# Single-residue edits to a nanobody against a bacterial four-helix bundle protein

Target, a bacterial four-helix bundle protein (possibly one domain of it): MSRDYKKLKVWEVSHNLVIKVYKVTKKFPQSEWLGLISQMRRSAVSIPANIVEGAGRKSQKEYLHFLQTALSSANELDYYIYLVKELEFIQNETYEELKKDTQQIIKMLQGLIYRINKDLIADG

Starting nanobody, numbered sequentially along the chain: QVQLQESGGGLVQAGGSLRLSCAASGSIFSKGIMTWYRQAPGKQREWVATMLPSRPDLYASSVEGRFTLSRDNAKNTVYLQMNSLKPEDTAVYYCNLYQYPEHYWGQGTQVTVSS

Co-folded model of the target and the binder:
Amino acid sequence: MSRDYKKLKVWEVSHNLVIKVYKVTKKFPQSEWLGLISQMRRSAVSIPANIVEGAGRKSQKEYLHFLQTALSSANELDYYIYLVKELEFIQNETYEELKKDTQQIIKMLQGLIYRINKDLIADG
Amino acid sequence: QVQLQESGGGLVQAGGSLRLSCAASGSIFSKGIMTWYRQAPGKQREWVATMLPSRPDLYASSVEGRFTLSRDNAKNTVYLQMNSLKPEDTAVYYCNLYQYPEHYWGQGTQVTVSS
């Protein structure tokens, strides 16, 4: 089964979200918040990176593992978006945009994971 | 249903210590993100510290070095050890559990630091 990750909507949305997170976090207070900025950027990058890695695997079980890692990273990023809103580093409009993108990614990953699990059970 | 209960608050002299507990019902606590917030009268809620499942803990600069997070998974409880307390630490302390898509909140425990 051939997988071209660039044709996946979830990859496209997550790739664009990485760019948004880098642009947004450039505006954060840098000196005392470098740890949070680094963790937030890392969780964002991990989403499309794990989609790409999984798409390169021949095994559906391996693909599933990488997608589950991408989902875990998306949940972590969703938390950071909430935290930086609470810290008032981003305005509500930016918060709602990032939250919407992150939640869309989570739903698409859950759907893809569900389909792969269903296929694995059917082949069982 | 997840429910959170804070405890360990009280009255303490400046320079003293308190240990807050946040106990969660059920076994899903260890997979979530636990956060302490505090709110002084007439002020906005303030972030204090976050315990991540597999990452270093995060602390607000105002408490770093004085407050320490820990957990007991067998008791499904997170602790906030508060040392070198200052009058500015006076607030109701709330714990929050985040497990996508839900945030769960406790009812809070009062901490009062007298000078």

All structures and changes in binding described here were computational predictions, and none was measured in the laboratory.

Trial 1. The edit T35->Q, in CDR1 of the binder, was predicted to destabilize the complex severely relative to the starting design, which served as the reference. Threonine had formed a hydrogen bond with target Y79, whereas the variant could not be placed reliably. Glutamine is also polar, but its longer side chain may have overshot this partner. The reference was unchanged.

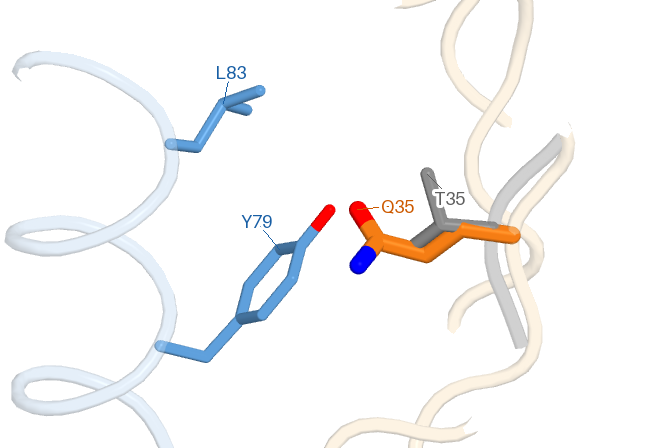
T35->Q laid onto the reference pose near target Y79 and L83, with the old side chain in gray, the new one in orange and target residues in blue. Here and below, any dashes link polar atoms that lie close in one sampled model; only those that persist from model to model count as bonds in the text.

Trial 2. With T35->F at the same position, the modelled interaction became much weaker, and the edit was dropped. Phenylalanine has no hydroxyl to replace the hydrogen bond to target Y79, and no dependable binding mode emerged. Since a larger polar residue and a larger aromatic one both fared badly, the site probably needed a short hydrogen-bonding side chain.

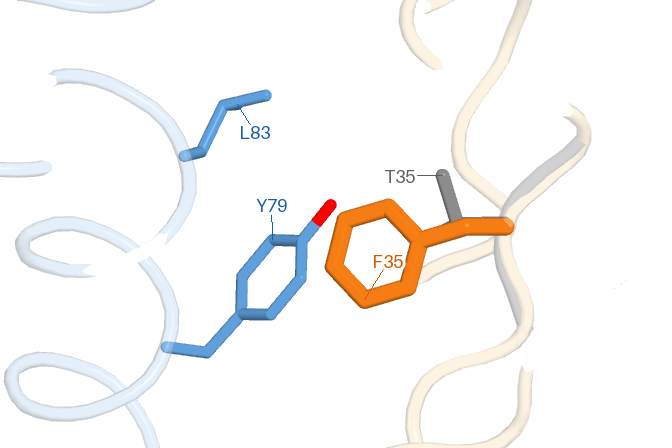
T35->F laid onto the reference pose, with target Y79 and L83.

Trial 3. L58->E, in CDR2, was far inferior by the score and was not kept. The leucine had only grazed target L36, Y80 and L83, yet the variant's position on the target became uncertain. A carboxylate may have been costly to shield from water beside this largely nonpolar patch.

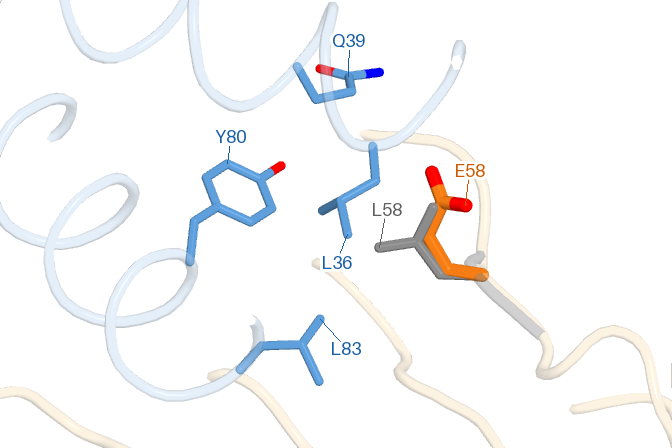
L58->E laid onto the reference pose, with target L36, Q39, Y80 and L83.

Trial 4. The modelled interface deteriorated sharply with R55->I in CDR2. Arginine had formed a salt bridge with target E76 while lying against the like-charged target R42. Isoleucine removed the potential repulsion but offered E76 no polar partner, which may explain why no well-defined complex was obtained. The reference stood.

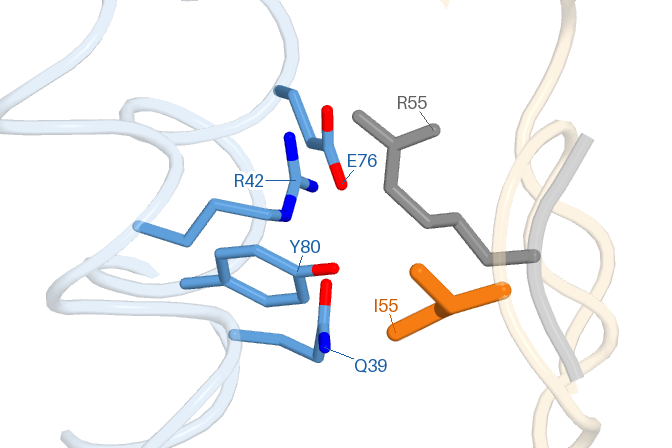
R55->I, with target Q39, R42, E76 and Y80.

Trial 5. Y100->L, in CDR3, was predicted to destabilize the complex greatly and was discarded. The tyrosine had rested against target Q103 and I106, and the leucine variant had no reliable orientation. Hydrophobicity alone appeared insufficient, perhaps because leucine lacks the reach and flat face of the ring.

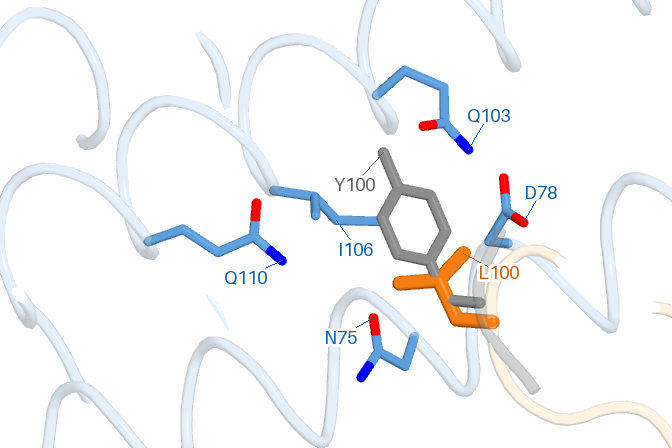
Y100->L, with target N75, D78, Q103, I106 and Q110.

Trial 6. L58->V was inferior to the reference by the score and was not adopted. The leucine's light contacts with target L36, Y80 and L83 gave way to an uncertain binding mode. Valine preserved nonpolar character and did less harm than glutamate, but its shorter, β-branched side chain may not have reached the patch.

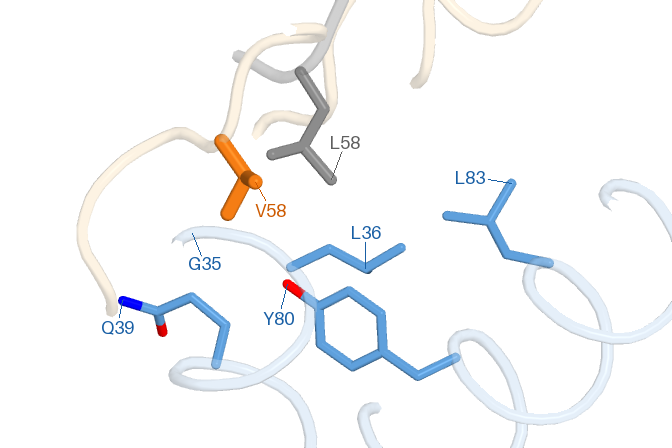
L58->V, with target G35, L36, Q39, Y80 and L83.

Trial 7. With T50->A in CDR2, the modelled interface improved, and this variant became the reference. Threonine had both hydrogen-bonded to and packed against target Y79, while alanine kept only the packing. Binder framework residue W47 gained a hydrogen bond to Y79, and binder L52 came into contact with target E76. The smaller side chain plausibly let the tyrosine settle against a different polar partner.

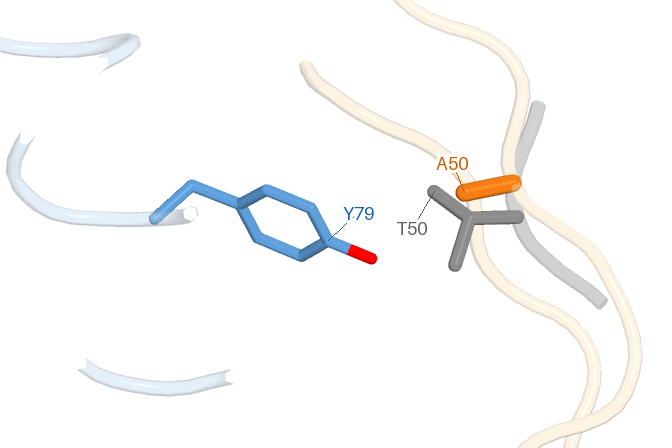
T50->A, with target Y79.

Trial 8. I33->V, in CDR1, made the modelled interaction far weaker, so isoleucine was retained. It had packed against target Y79, whereas the valine variant could not be positioned with confidence. The two residues differ by a single methylene group, suggesting that the fit around Y79 depended on the full length of this side chain.

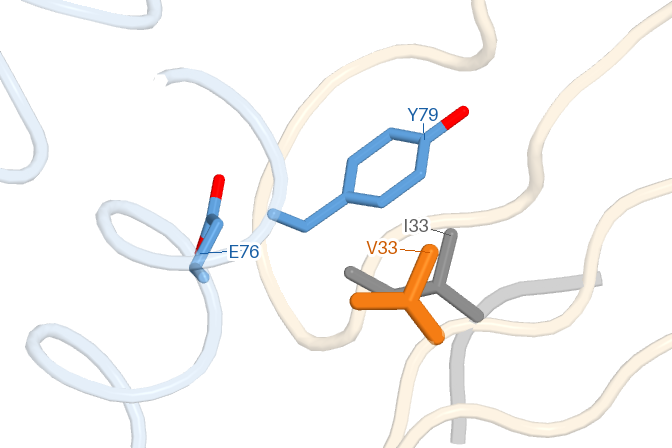
I33->V, with target E76 and Y79.

Trial 9. Y100->N was markedly inferior by the score and was set aside. In the current reference, the tyrosine lay against target N75, D78, Q103 and I106. Asparagine formed hydrogen bonds with N75 and Q103 but gave up that packing. The new bonds, which compete with water, apparently did not compensate for the surface the ring had covered.

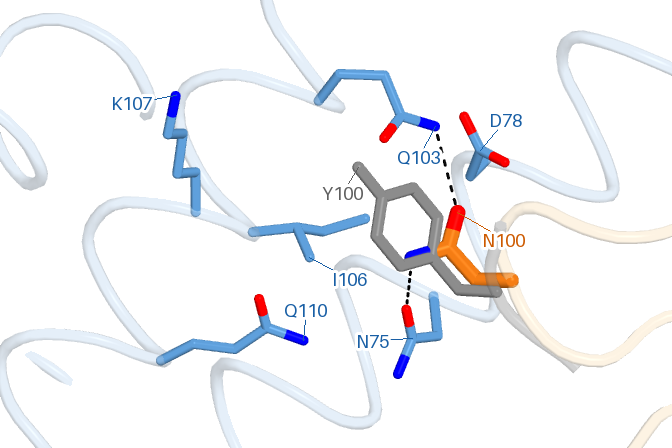
Y100->N, with target N75, D78, Q103, I106, K107 and Q110.

Trial 10. A large destabilization of the complex was predicted for Y100->G, leaving the reference in place. Glycine had no side chain to set against target N75, D78, Q103 and I106, and the variant's placement was unreliable. This again pointed to a need for the ring, although added flexibility in CDR3 may also have contributed.

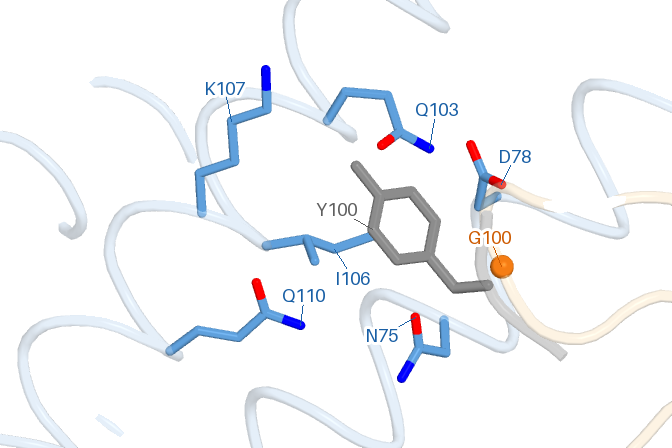
Y100->G, with target N75, D78, Q103, I106, K107 and Q110.

Trial 11. L58->V, now made in the design carrying T50->A, caused the modelled interface to deteriorate severely and was again dropped. The leucine had been in marginal contact with target L36 and Y80, and valine once more gave no trustworthy arrangement. Such light contacts did not explain so large a loss. Leucine may also have supported the conformation of CDR2.

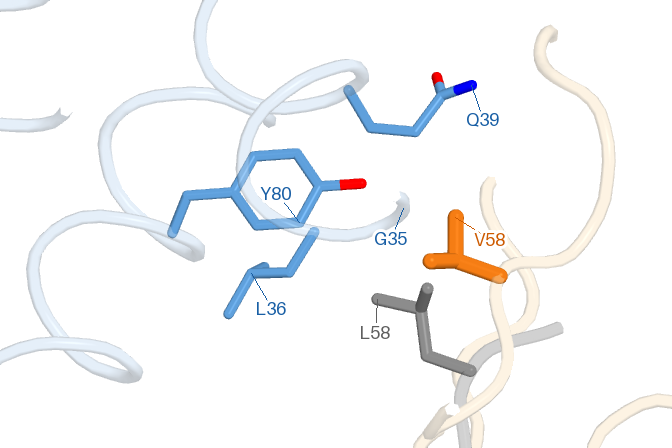
L58->V, with target G35, L36, Q39 and Y80.

Trial 12. The modelled interaction became weaker with H103->V in CDR3, and histidine was kept. Both side chains packed against target Y82, but the surrounding contacts shifted. Binder N96 gained a hydrogen bond to Y82, binder Y98 gained packing against it, and binder L52 exchanged target E76 for Y79. Meanwhile, binder W47 lost its hydrogen bond to Y79, and binder S61 lost contact with target E32. These losses seemed to outweigh the gains.

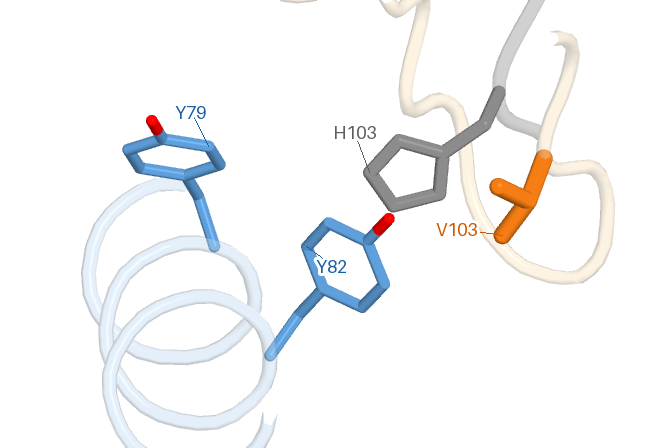
H103->V, with target Y79 and Y82.

Trial 13. Y98->V, in CDR3, proved far inferior by the score and was not carried forward. The tyrosine had hydrogen-bonded to target D78 and packed against both D78 and Y79. With valine, the binding mode was poorly defined. The edit removed the hydroxyl and the ring together, so their separate contributions could not be established.

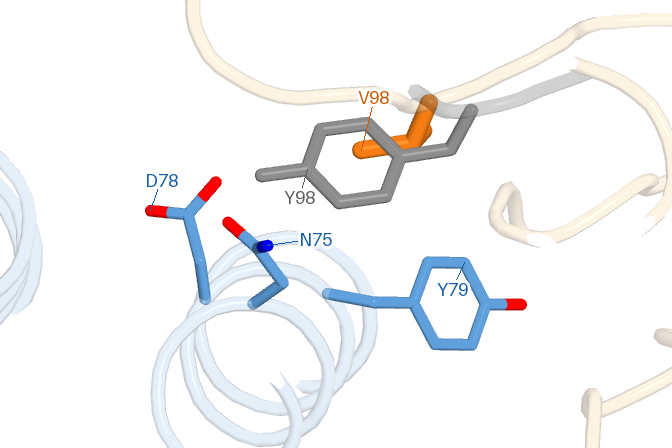
Y98->V, with target N75, D78 and Y79.

Trial 14. L52->F, in CDR2, was predicted to stabilize the complex and joined T50->A in the new reference. Leucine had contacted target E76 and Y80, and phenylalanine kept both while adding Y79. Binder I33 also gained contact with E76, while target Q39 gained a hydrogen bond from the backbone of binder P56 and packing from binder L58. The ring probably filled the space beside the two target tyrosines better and drew the loop closer.

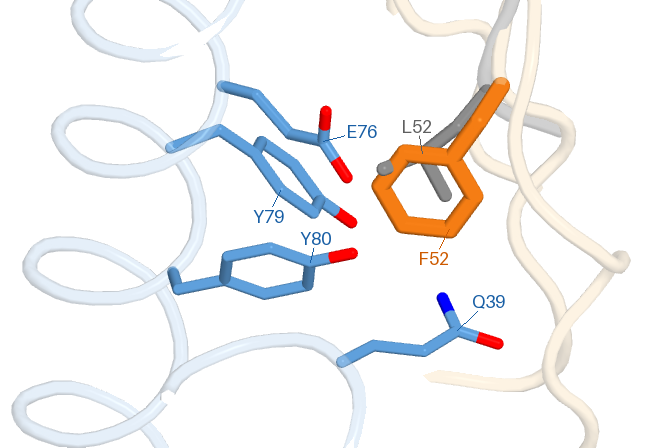
L52->F, with target Q39, E76, Y79 and Y80.

Trial 15. The modelled interaction grew stronger with R55->S, which was added to the reference. Arginine had packed against target R42 and E76, forming a salt bridge with E76 at the cost of approaching the positive charge of R42. Serine simply hydrogen-bonded to E76. Unlike isoleucine in trial 4, it appeared to relieve the repulsion while still satisfying the carboxylate, although those edits were made in different backgrounds.

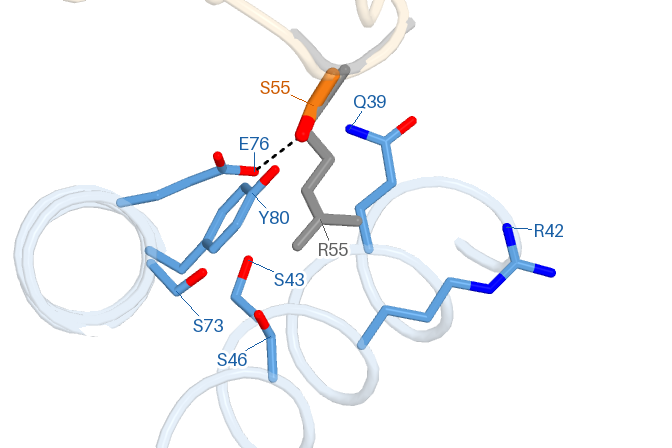
R55->S, with target Q39, R42, S43, S46, S73, E76 and Y80.

Trial 16. With Y100->R, the modelled interface deteriorated greatly, and the reference was unchanged. Tyrosine had packed against target N75, Q103 and I106. Arginine hydrogen-bonded to N75 and lay against target D78 and I106, but no longer contacted Q103, and binder Y98 lost its packing against D78. A long, flexible side chain therefore seemed no substitute for the ring, and it may have displaced its neighbour.

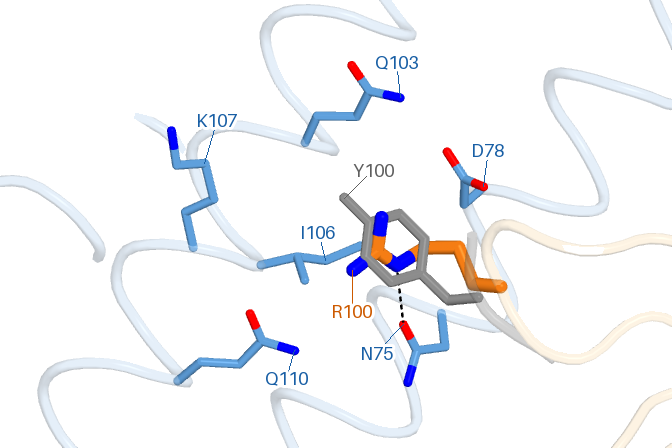
Y100->R, with target N75, D78, Q103, I106, K107 and Q110.

Trial 17. S55->H was predicted to destabilize the complex substantially, and serine was retained. Histidine preserved the hydrogen bond to target E76, added another to target Y80 and packed against target Q39. However, the backbone of binder P56 lost its hydrogen bond to Q39, and binder framework residue Y37 lost both its hydrogen bond and its packing with target E86. The rigid, bulkier ring may have shifted the binder, gaining local contacts at the expense of the wider fit.

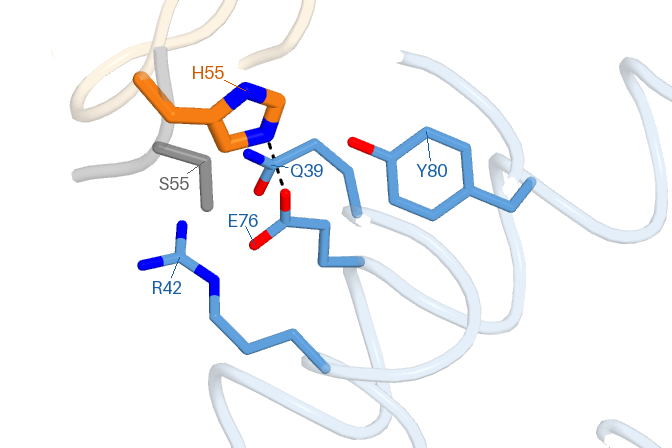
S55->H, with target Q39, R42, E76 and Y80.

The best design overall carried T50->A/L52->F/R55->S, all in CDR2. It was far superior to the starting design by the score, and its interface was predicted with confidence.

Final nanobody: QVQLQESGGGLVQAGGSLRLSCAASGSIFSKGIMTWYRQAPGKQREWVAAMFPSSPDLYASSVEGRFTLSRDNAKNTVYLQMNSLKPEDTAVYYCNLYQYPEHYWGQGTQVTVSS

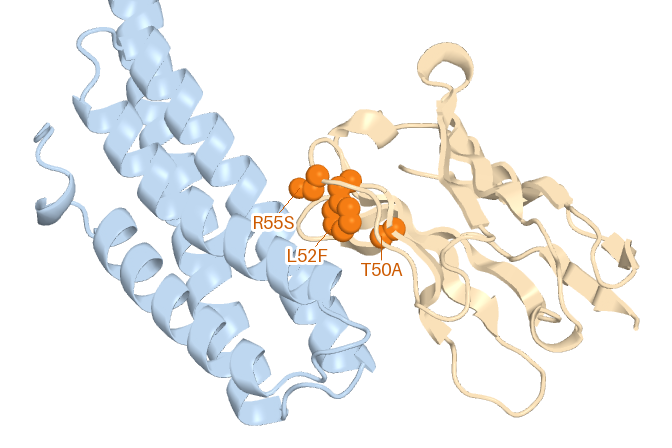
The whole final complex, with the target in pale blue, the binder in pale orange and side chains that differ from the start as orange spheres.

The predictions favored a close fit around target Y79, which contacted binder I33, T35, W47, A50, F52 and Y98. The preferred arrangement had a full-length isoleucine at binder position 33, a short hydrogen-bonding threonine at 35, a small alanine at 50, and an aromatic ring at 52 spanning target E76, Y79 and Y80. At binder position 55, a small, neutral hydrogen-bond donor best suited target E76 and the nearby R42. Leucine was preferred at binder position 58, where it finally lay against target G35, L36 and Q39.

In CDR3, the predictions favored tyrosine at 98 against target D78 and Y79, tyrosine at 100 against target N75, Q103 and I106, and histidine at 103 against target Y82. Binder framework residues completed the modelled interface, although none was edited: Y37 and R45 made polar contacts with target E86, W47 packed against target W33 and L83, and S61 hydrogen-bonded to target E32.

The predictions disfavored enlarging binder position 35, shortening 33 or 58, placing a negative charge at 58, putting isoleucine or histidine at 55, and replacing the CDR3 rings with the non-aromatic residues tried. Extra hydrogen bonds were not favored when they cost ring packing or contacts elsewhere in the interface.